Client: A tyrosine on a target helix, with glutamates close by, marks this site. The target is a thioredoxin-related protein from Cruoricaptor ignavus: MQRSTFFIIQLIFFSVFTFKAQELNPVPQKVFADKAQAHQSKKTIILYFYTDWCSVCRIQKNVLKQSPELVEKLKEKAEFITMNAEAHKEAVTVMGKTYEYIPNGSSGLHELAYEFSAEQQVYPLWVFIDPSTGKWSRYEGLLKTEDLEYILKANP

My starting minibinder is: MEEYRRVVGGPLVQIFLSVEGDEATYRILIKPNGLPGLPPEEARERIRELLLALGIPEETVEEIVEEAFSEESFPSSSFRVKIPASKARALQ

The two are predicted to dock like this:
Amino acid sequence: MQRSTFFIIQLIFFSVFTFKAQELNPVPQKVFADKAQAHQSKKTIILYFYTDWCSVCRIQKNVLKQSPELVEKLKEKAEFITMNAEAHKEAVTVMGKTYEYIPNGSSGLHELAYEFSAEQQVYPLWVFIDPSTGKWSRYEGLLKTEDLEYILKANP
Amino acid sequence: MEEYRRVVGGPLVQIFLSVEGDEATYRILIKPNGLPGLPPEEARERIRELLLALGIPEETVEEIVEEAFSEESFPSSSFRVKIPASKARALQ
């Protein structure tokens, strides 16, 4: 009786955690099909990359889940896109360039995440792209609510 | 879907290999500026030598390097190259 109760509690806790690990915003198949459309846009592209093994990414996910108003602002003021860099299997086209998934054993690498990584694939990875110029910057690490709000103010 | 394994991993280039029957396929990812401070001419030569060593025909290597170091391709480019599996095994 006691062991069955503990098992049920553990299953429920594990299930709840699994549901909260879902992507916040699915990656669209295309983000500006060509460079002409991208050059006309005024919305910053914000890419957020994570992996299943990344513990800092789980902290980042919790920050975003606890700040739903911030997430709505990100979606409103930017093209906000999240991707599991090692598990997203669909090809993605961003500003006229198509990026594919390379399966590698039980995992893989998405070429979009590779494009913006530094010397090593370090996660979480934030990328900020001005589609009108193609200029971009990256930040490797956790962005707190205050950091993301500051970024949104600086890029109205 | 093809199954690959990484055979080269580094800041300038990553290469994944899949062997199916008598054909090998390389998936090649190149970042010309992947090593800060390395002159572009040296990065180009390192990548060229590596691709030649993997048995990729010289004409194809020159096409890959020319495209990868085009500013239109920055920050990275991706290539798919097929060679005979026997040639890939002899070099691995």
């Amino acid at each position: 009786m006691q062991r069955s109760t503990f098992f049920i509690i553990q299953l429920i806790f594990f299930s709840v955690f699994t549901f909260k690990a879902q992507e916040l915003n699915p990656v669209p198949q295309k983000v500006f099909a060509d460079k002409a459309q991208a050059h006309q846009s005024k919305k910053t592209i914000i890419l957020y990359f994570y992996t299943d093994w990344c513990s800092v990414c789980r902290i980042q996910k919790n920050v975003l889940k606890q700040s739903p108003e911030l997430v709505e602002k990100l979606k409103e003021k930017a093209e906000f896109i999240t991707m599991n860099a090692e598990a997203h299997k669909e090809a993605v086209t961003v500003m006229g360039k198509t990026y594919e998934y390379i399966p590698n054993g039980s995992s893989g690498l998405h070429e979009l995440a590779y494009e913006f990584s530094a010397e090593q694939q370090v996660y979480p990875l934030w990328v900020f792209i001005d589609p009108s110029t193609g200029k971009w910057s990256r930040y490797e690490g956790l962005l707190k609510t205050e950091d993301l709000e500051y970024i949104l103010k600086a890029n109205p | 879907m093809e199954e690959y394994r990484r055979v080269v991993g580094g800041p300038l280039v990553q290469i994944f290999l899949s062997v199916e029957g008598d054909e090998a396929t390389y998936r090649i990812l190149i970042k010309p500026n992947g090593l800060p401070g390395l002159p572009p001419e040296e990065a180009r030569e390192r990548i060229r030598e590596l691709l030649l060593a993997l048995g990729i025909p010289e004409e194809t290597v020159e096409e890959i390097v020319e495209e990868a170091f085009s500013e239109e391709s920055f920050p990275s480019s991706s290539f798919r190259v097929k060679i005979p599996a026997s040639k890939a095994r002899a070099l691995q």

Consultant: That is the target's Tyr114, near its Glu111 and Glu115. All structures and binding effects here are computed estimates, untested by experiment.

Client: Mutations are always in the binder, and the partners I name are the target's. Take tyrosine 4 to leucine, glutamine 14 to isoleucine, arginine 27 to leucine and arginine 80 to serine. Tyr4 lies against Ile102 and Pro103, Gln14 against Tyr114. Both arginines pair with Glu100, Arg27 also with Glu111. How does binding shift, if at all?

Consultant: The prediction shifts sharply downward, with no reliable placement on the target. Removing positive charges from an acidic patch is a plausible cause, though no mutation is isolated.

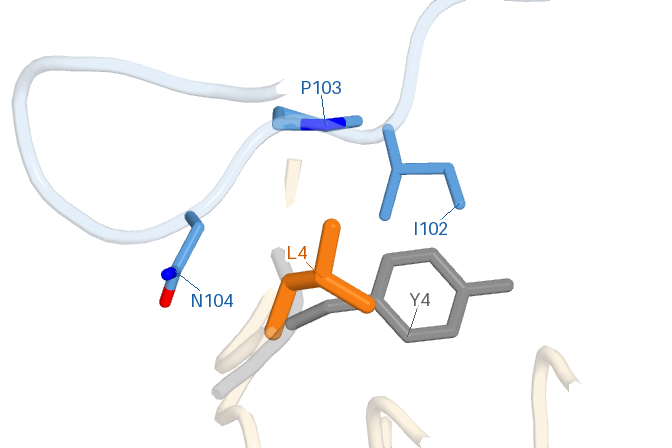
Tyrosine 4 to leucine on the earlier pose, near target Ile102 and Pro103, with the old side chain gray, the new orange and target residues blue. In every panel, a dashed line is a polar contact in that particular model; the text follows the consensus of the predictions, so the two can differ.

Client: Is the binder improved by valine 13 to leucine with serine 78 to threonine? On their strands, Val13 grazes Tyr114 and Ser78 hydrogen-bonds to Glu111.

Consultant: It appears not; predicted binding worsens greatly, and no dependable pose emerges. Both mutations are conservative, and the contacts don't explain the loss.

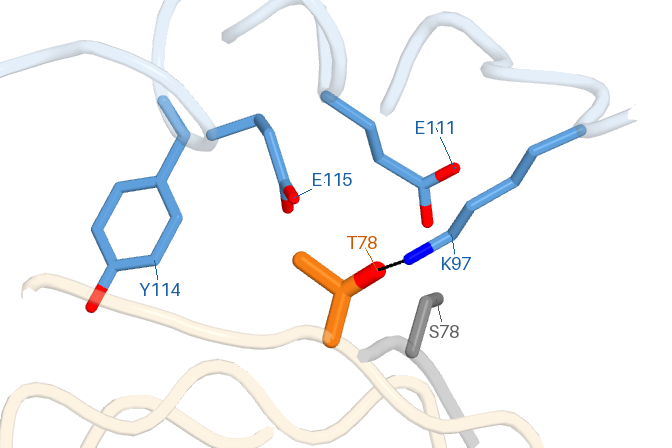
Serine 78 to threonine, with target Lys97, Glu111, Tyr114 and Glu115.

Client: Do arginine 6 to lysine and isoleucine 30 to threonine leave binding intact? These strand residues only brush Asn104 and Tyr114, respectively.

Consultant: Yes, and they improve it in the prediction, making this mutant the running best. Both contacts stay marginal, so the interface offers no clear explanation.

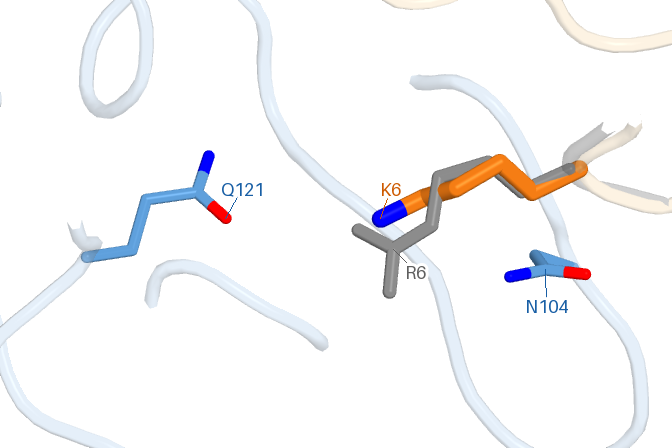
Arginine 6 to lysine, with target Asn104 and Gln121.

Client: Before I order glutamate 3 to glutamine, threonine 30 to isoleucine, glycine 34 to alanine and proline 36 to asparagine, do they hurt binding? Glu3 skims Gly105, Thr30 skims Tyr114, and in a loop Gly34 grazes Glu119 while Pro36 rests on it.

Consultant: No, they are predicted to help, giving a new running best that retains Lys6 and restores Ile30. Gln3 lightly touches Pro103 through Gly105, and Asn36 has no steady partner. Binder Gln14 gains a hydrogen bond to Gln121, while binder Ser73 loses one to Lys97. Shedding negative charge may suit this acidic site, but credit belongs to the group.

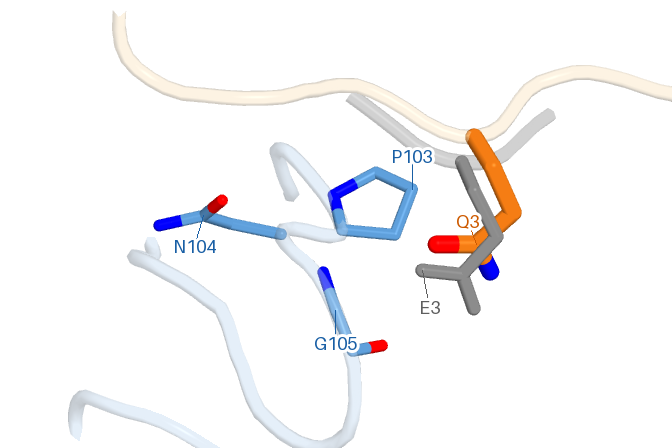
Glutamate 3 to glutamine, with target Pro103, Asn104 and Gly105.

Client: Consider glutamine 14 to aspartate, tyrosine 26 to phenylalanine, proline 75 to threonine and serine 78 to threonine. Gln14 meets Tyr114 and Gln121, Tyr26 has no stable contact, loop residue Pro75 sits on Glu115 and Trp136, and Ser78 bonds to Glu111. Is this a gain-of-binding mutant?

Consultant: No, it loses much of its predicted binding. The pose moves: Asp14 hydrogen-bonds to Tyr114, Thr75 bonds to Lys97 but leaves Trp136, and Thr78 only grazes Thr98. The new bonds may not repay the lost packing and added negative charge.

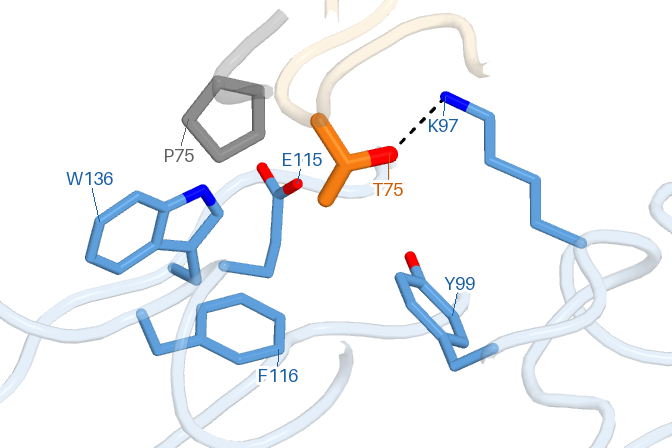
Proline 75 to threonine, with target Lys97, Glu115, Phe116 and Trp136.

Client: How does binding shift with phenylalanine 16 to serine, lysine 31 to tyrosine, alanine 34 to glutamine and serine 76 to tyrosine? Phe16 covers Ile102 and Asn104, and Ala34 brushes Glu119. Lys31 hydrogen-bonds to the backbone of Tyr114, Glu115 and Ser117, and Ser76 to Lys97 and Glu115.

Consultant: Steeply downward in the model, leaving no credible pose. Lysine's charge suits exposed carbonyls at a helix end, and tyrosine probably can't substitute. Losing the ring at 16 or crowding position 76 could also contribute.

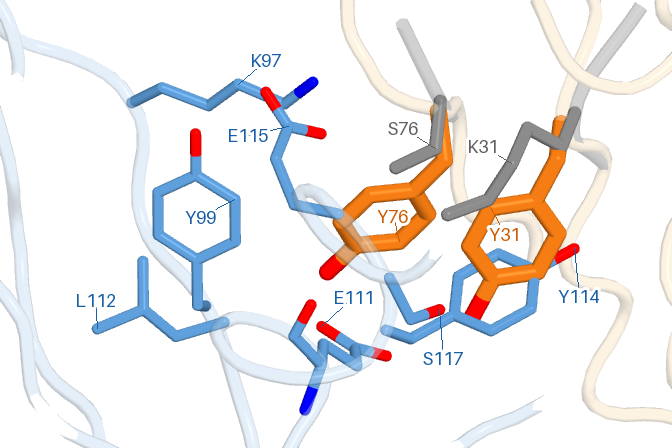
Lysine 31 and serine 76 to tyrosine on the earlier pose, near target Lys97, Tyr114, Glu115 and Ser117.

Client: Is it improved by glutamine 3 to methionine, glutamine 14 to lysine, arginine 27 to alanine and isoleucine 30 to leucine? Gln3 and Ile30 make glancing contacts, Gln14 bonds to Gln121, and Arg27 forms salt bridges with Glu100 and Glu111.

Consultant: It appears not; predicted binding worsens. Met3 settles on Pro103 and Gly105, Lys14 keeps Tyr114 but loses Gln121, and Ala27 retains only Ile102. The missing salt bridges may outweigh the added packing.

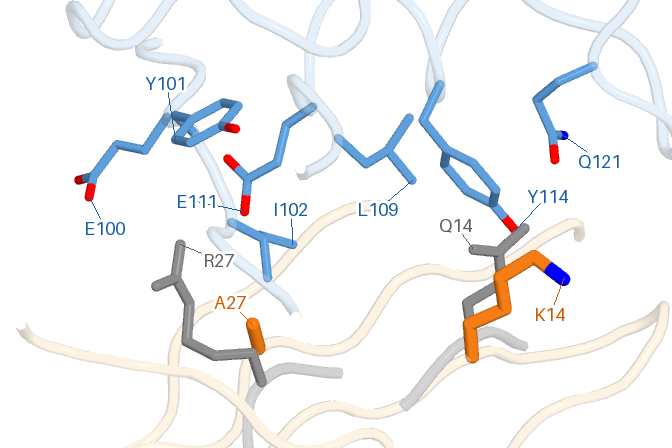
Arginine 27 to alanine and glutamine 14 to lysine, with target Glu100, Glu111, Tyr114 and Gln121.

Client: Do alanine 34 to methionine and serine 76 to glutamate leave binding intact? Ala34 is just within reach of Glu119, while Ser76 nestles against Tyr114 and bonds to Lys97 and Glu115.

Consultant: No, they badly impair modelled binding, and the pose becomes uncertain. I suspect the larger, acidic Glu76 fits poorly beside the target's Glu115, though Met34 may share responsibility.

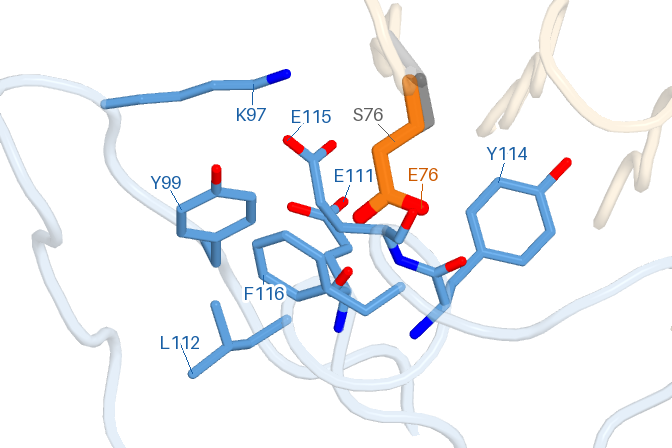
Serine 76 to glutamate on the earlier pose, near target Lys97, Tyr114 and Glu115.

Client: Before I order tyrosine 4 to leucine, leucine 29 to glutamine, lysine 31 to leucine and serine 78 to asparagine, do they hurt? Tyr4 holds Ile102 and Pro103, Leu29 spans Ile102, Glu111 and Tyr114, Lys31 caps the helix, and Ser78 bonds to Glu111.

Consultant: Yes, predicted binding suffers heavily, with no trustworthy pose. Polar glutamine lands on a greasy patch, while leucine at 31 cannot donate side-chain hydrogen bonds. Either mismatch could matter.

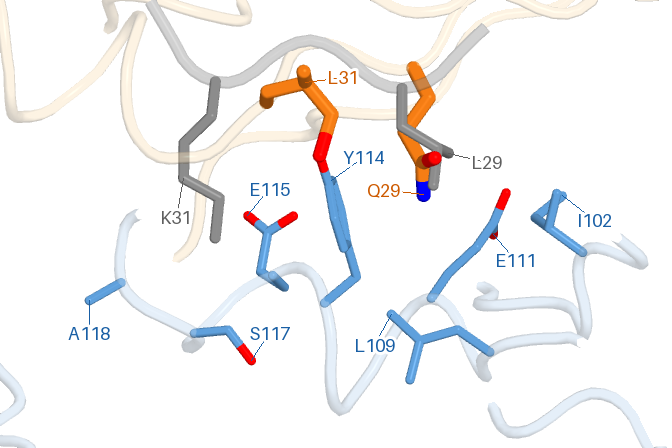
Lysine 31 to leucine and leucine 29 to glutamine, with target Ile102, Tyr114, Glu115 and Ser117.

Client: Should glutamine 14 to aspartate with serine 76 to alanine count as a gain? Gln14 touches Tyr114 and Gln121; Ser76 bonds to Lys97 and Glu115.

Consultant: No, the model shows a large loss. The binder repositions, Asp14 bonds to Tyr114, and Ala76 merely skims Lys97. Binder Lys31 loses its bonds to Tyr114 and Ser117. Position 76 may need a hydroxyl as well as small size, but Asp14 confounds that reading.

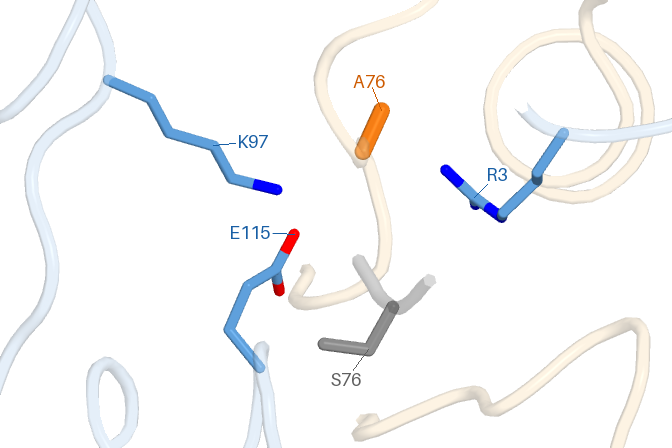
Serine 76 to alanine, the old binder overlaid on the new pose, with target Lys97 and Glu115.

Client: How does binding shift with glutamate 2 to threonine, tyrosine 4 to phenylalanine, phenylalanine 16 to glycine and serine 78 to arginine? Glu2 brushes Pro103, Tyr4 and Phe16 share Ile102, and Ser78 bonds to Glu111.

Consultant: Far downward, by prediction, with no convincing pose. Phe4 keeps a ring, but Gly16 removes one and may loosen its strand. Arginine could also be too bulky at 78.

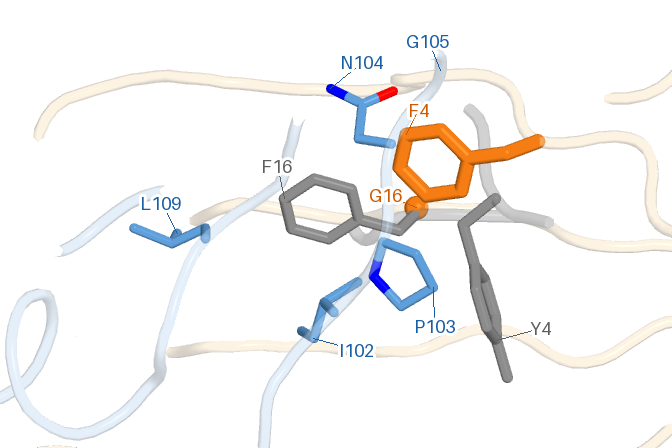
Tyrosine 4 to phenylalanine and phenylalanine 16 to glycine on the earlier pose, near target Ile102, Pro103 and Asn104.

Client: Is it improved by lysine 6 to serine, lysine 31 to asparagine, serine 73 to glutamate and proline 75 to glycine? Lys6 grazes Asn104 and Ser73 grazes Lys97; Lys31 caps the helix, and Pro75 contacts Glu115 and Trp136.

Consultant: It appears not; computed binding falls sharply. Asn31 bonds to Tyr114 and Ala118 but gives up Glu115 and Ser117. Glu73 pairs with target Lys35, and Gly75 trades packing for backbone bonds. A shorter, uncharged cap and a floppier loop may explain the drop.

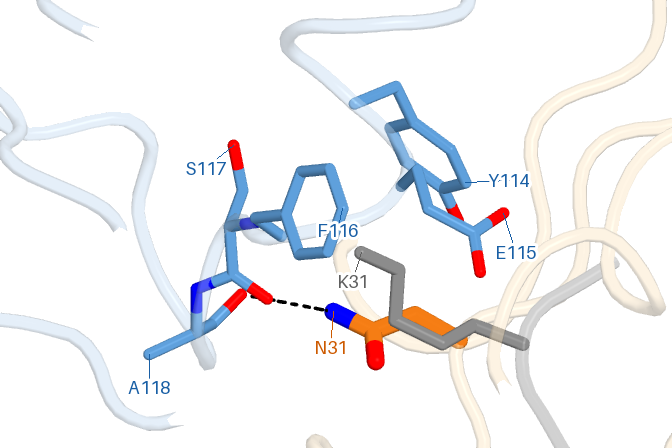
Lysine 31 to asparagine, with target Tyr114, Glu115, Ser117 and Ala118.

Client: Do glutamine 14 to aspartate and proline 75 to threonine leave binding intact? Gln14 meets Tyr114 and Gln121, and Pro75 meets Glu115 and Trp136.

Consultant: No, predicted binding is severely impaired. Asp14 again bonds to Tyr114, Thr75 scarcely reaches Glu115, and binder Lys31 loses its Ser117 bond. Every Asp14 mutant so far fares badly, perhaps through repulsion from the acidic surface, but none carries it alone.

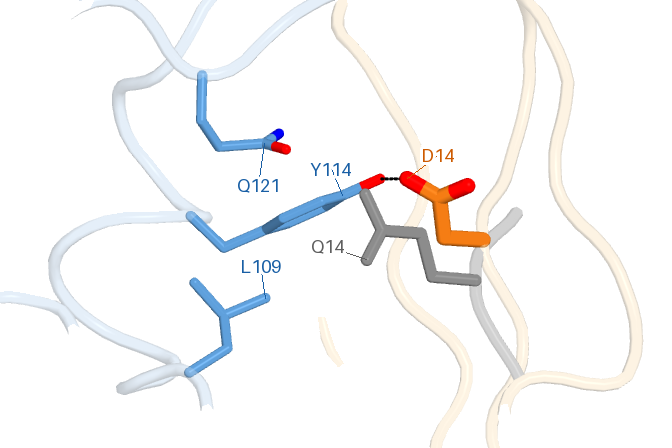
Glutamine 14 to aspartate, with target Leu109, Tyr114 and Gln121.

Client: Before I order serine 78 to threonine with serine 86 to proline, do they hurt? Ser78 bonds to Glu111; Ser86, in a helix, has no lasting target contact.

Consultant: No, they are predicted to help, and this becomes the running best. The pose shifts, and Thr78 hydrogen-bonds to Lys97 and Glu115 while packing against Glu111, Tyr114 and Glu115. Binder Gln14 releases Tyr114 and Gln121, and Pro86 stays off the target. Threonine offers both a hydroxyl and a methyl, but it also appears in two poor mutants, so any benefit seems to depend on context.

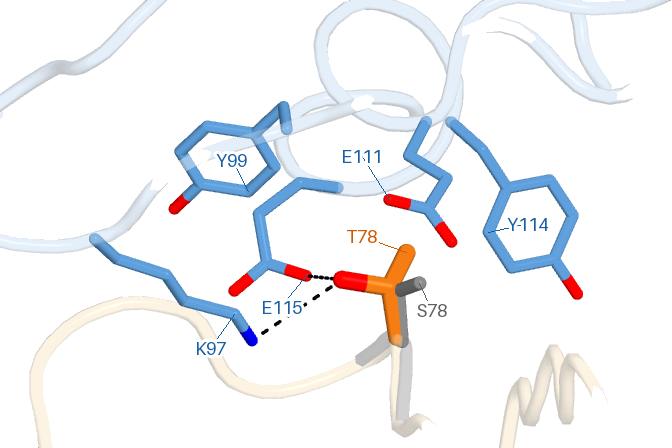
Serine 78 to threonine, the old binder overlaid on the new pose, with target Lys97, Glu111, Tyr114 and Glu115.

Client: Do tyrosine 4 to isoleucine and arginine 27 to alanine make a gain-of-binding mutant? Tyr4 lies along Ile102 and Pro103, with backbone bonds to Pro103 and Asn104. Arg27 bridges Glu100 and Glu111.

Consultant: No, the predicted loss is large, and no pose is reliable. The earlier Ala27 mutant keeps Tyr4 and still docks, hinting that the ring matters too, although the backgrounds differ.

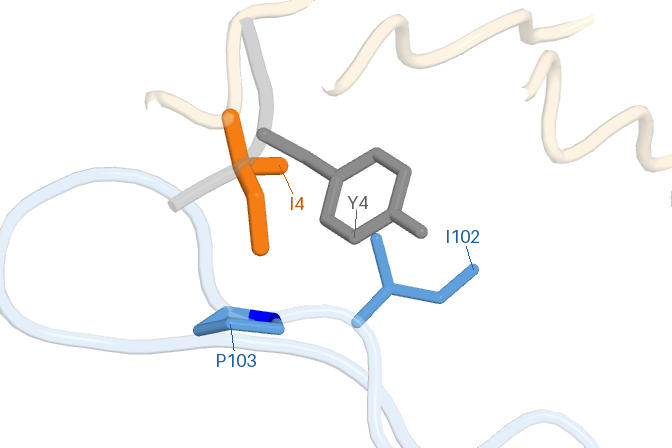
Tyrosine 4 to isoleucine on the earlier pose, near target Ile102 and Pro103.

Client: How does binding shift with aspartate 22 to phenylalanine, arginine 27 to aspartate, leucine 29 to tyrosine and lysine 82 to serine? Asp22 and Lys82 lack steady partners, Arg27 pairs with Glu100 and Glu111, and Leu29 sits between Ile102 and Tyr114.

Consultant: Strongly downward in the prediction, without a settled pose. Asp27 would face like charges, and Tyr29 may overfill the space.

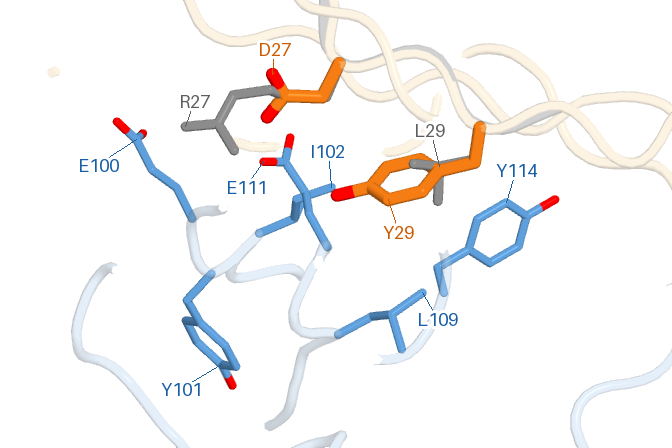
Arginine 27 to aspartate and leucine 29 to tyrosine on the earlier pose, near target Glu100, Ile102, Glu111 and Tyr114.

Client: Which design is best overall?

Consultant: The one carrying Gln3, Lys6, Ala34, Asn36, Thr78 and Pro86. It has a confidently modelled interface and far better predicted binding than the start: MEQYRKVVGGPLVQIFLSVEGDEATYRILIKPNALNGLPPEEARERIRELLLALGIPEETVEEIVEEAFSEESFPSSTFRVKIPAPKARALQ

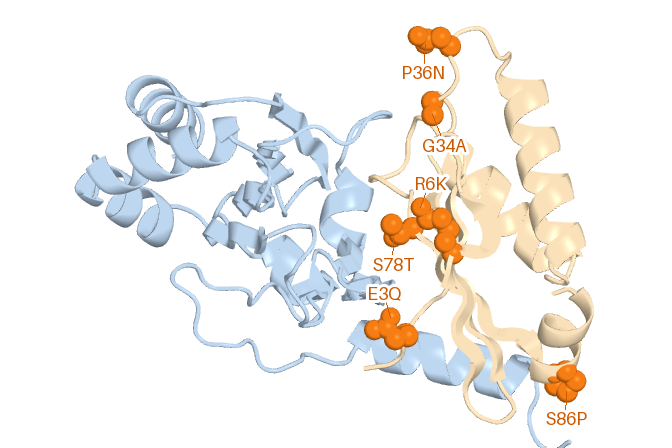
The final complex, target pale blue and binder pale orange, with side chains differing from the start as orange spheres.

Client: What does this target want from a binder?

Consultant: The predictions favor binder Tyr4, Phe16 and Leu29 as nonpolar cover around target Ile102, with Leu29 reaching Tyr114. They favor arginines at 27 and 80 facing target Glu100 and Glu111, and lysine at 31 for the helix-end carbonyls. Binder Phe74 and Pro75 pack against target Phe116 and Trp136, while small hydroxyl residues at 76 and 78 fit beside target Glu115. With the caveat that these mutations come in groups, the predictions argue against acids at binder positions 14, 27 and 76, losing the rings at 4, 16 or 75, replacing Lys31, and bulk at 29, 76 or 78.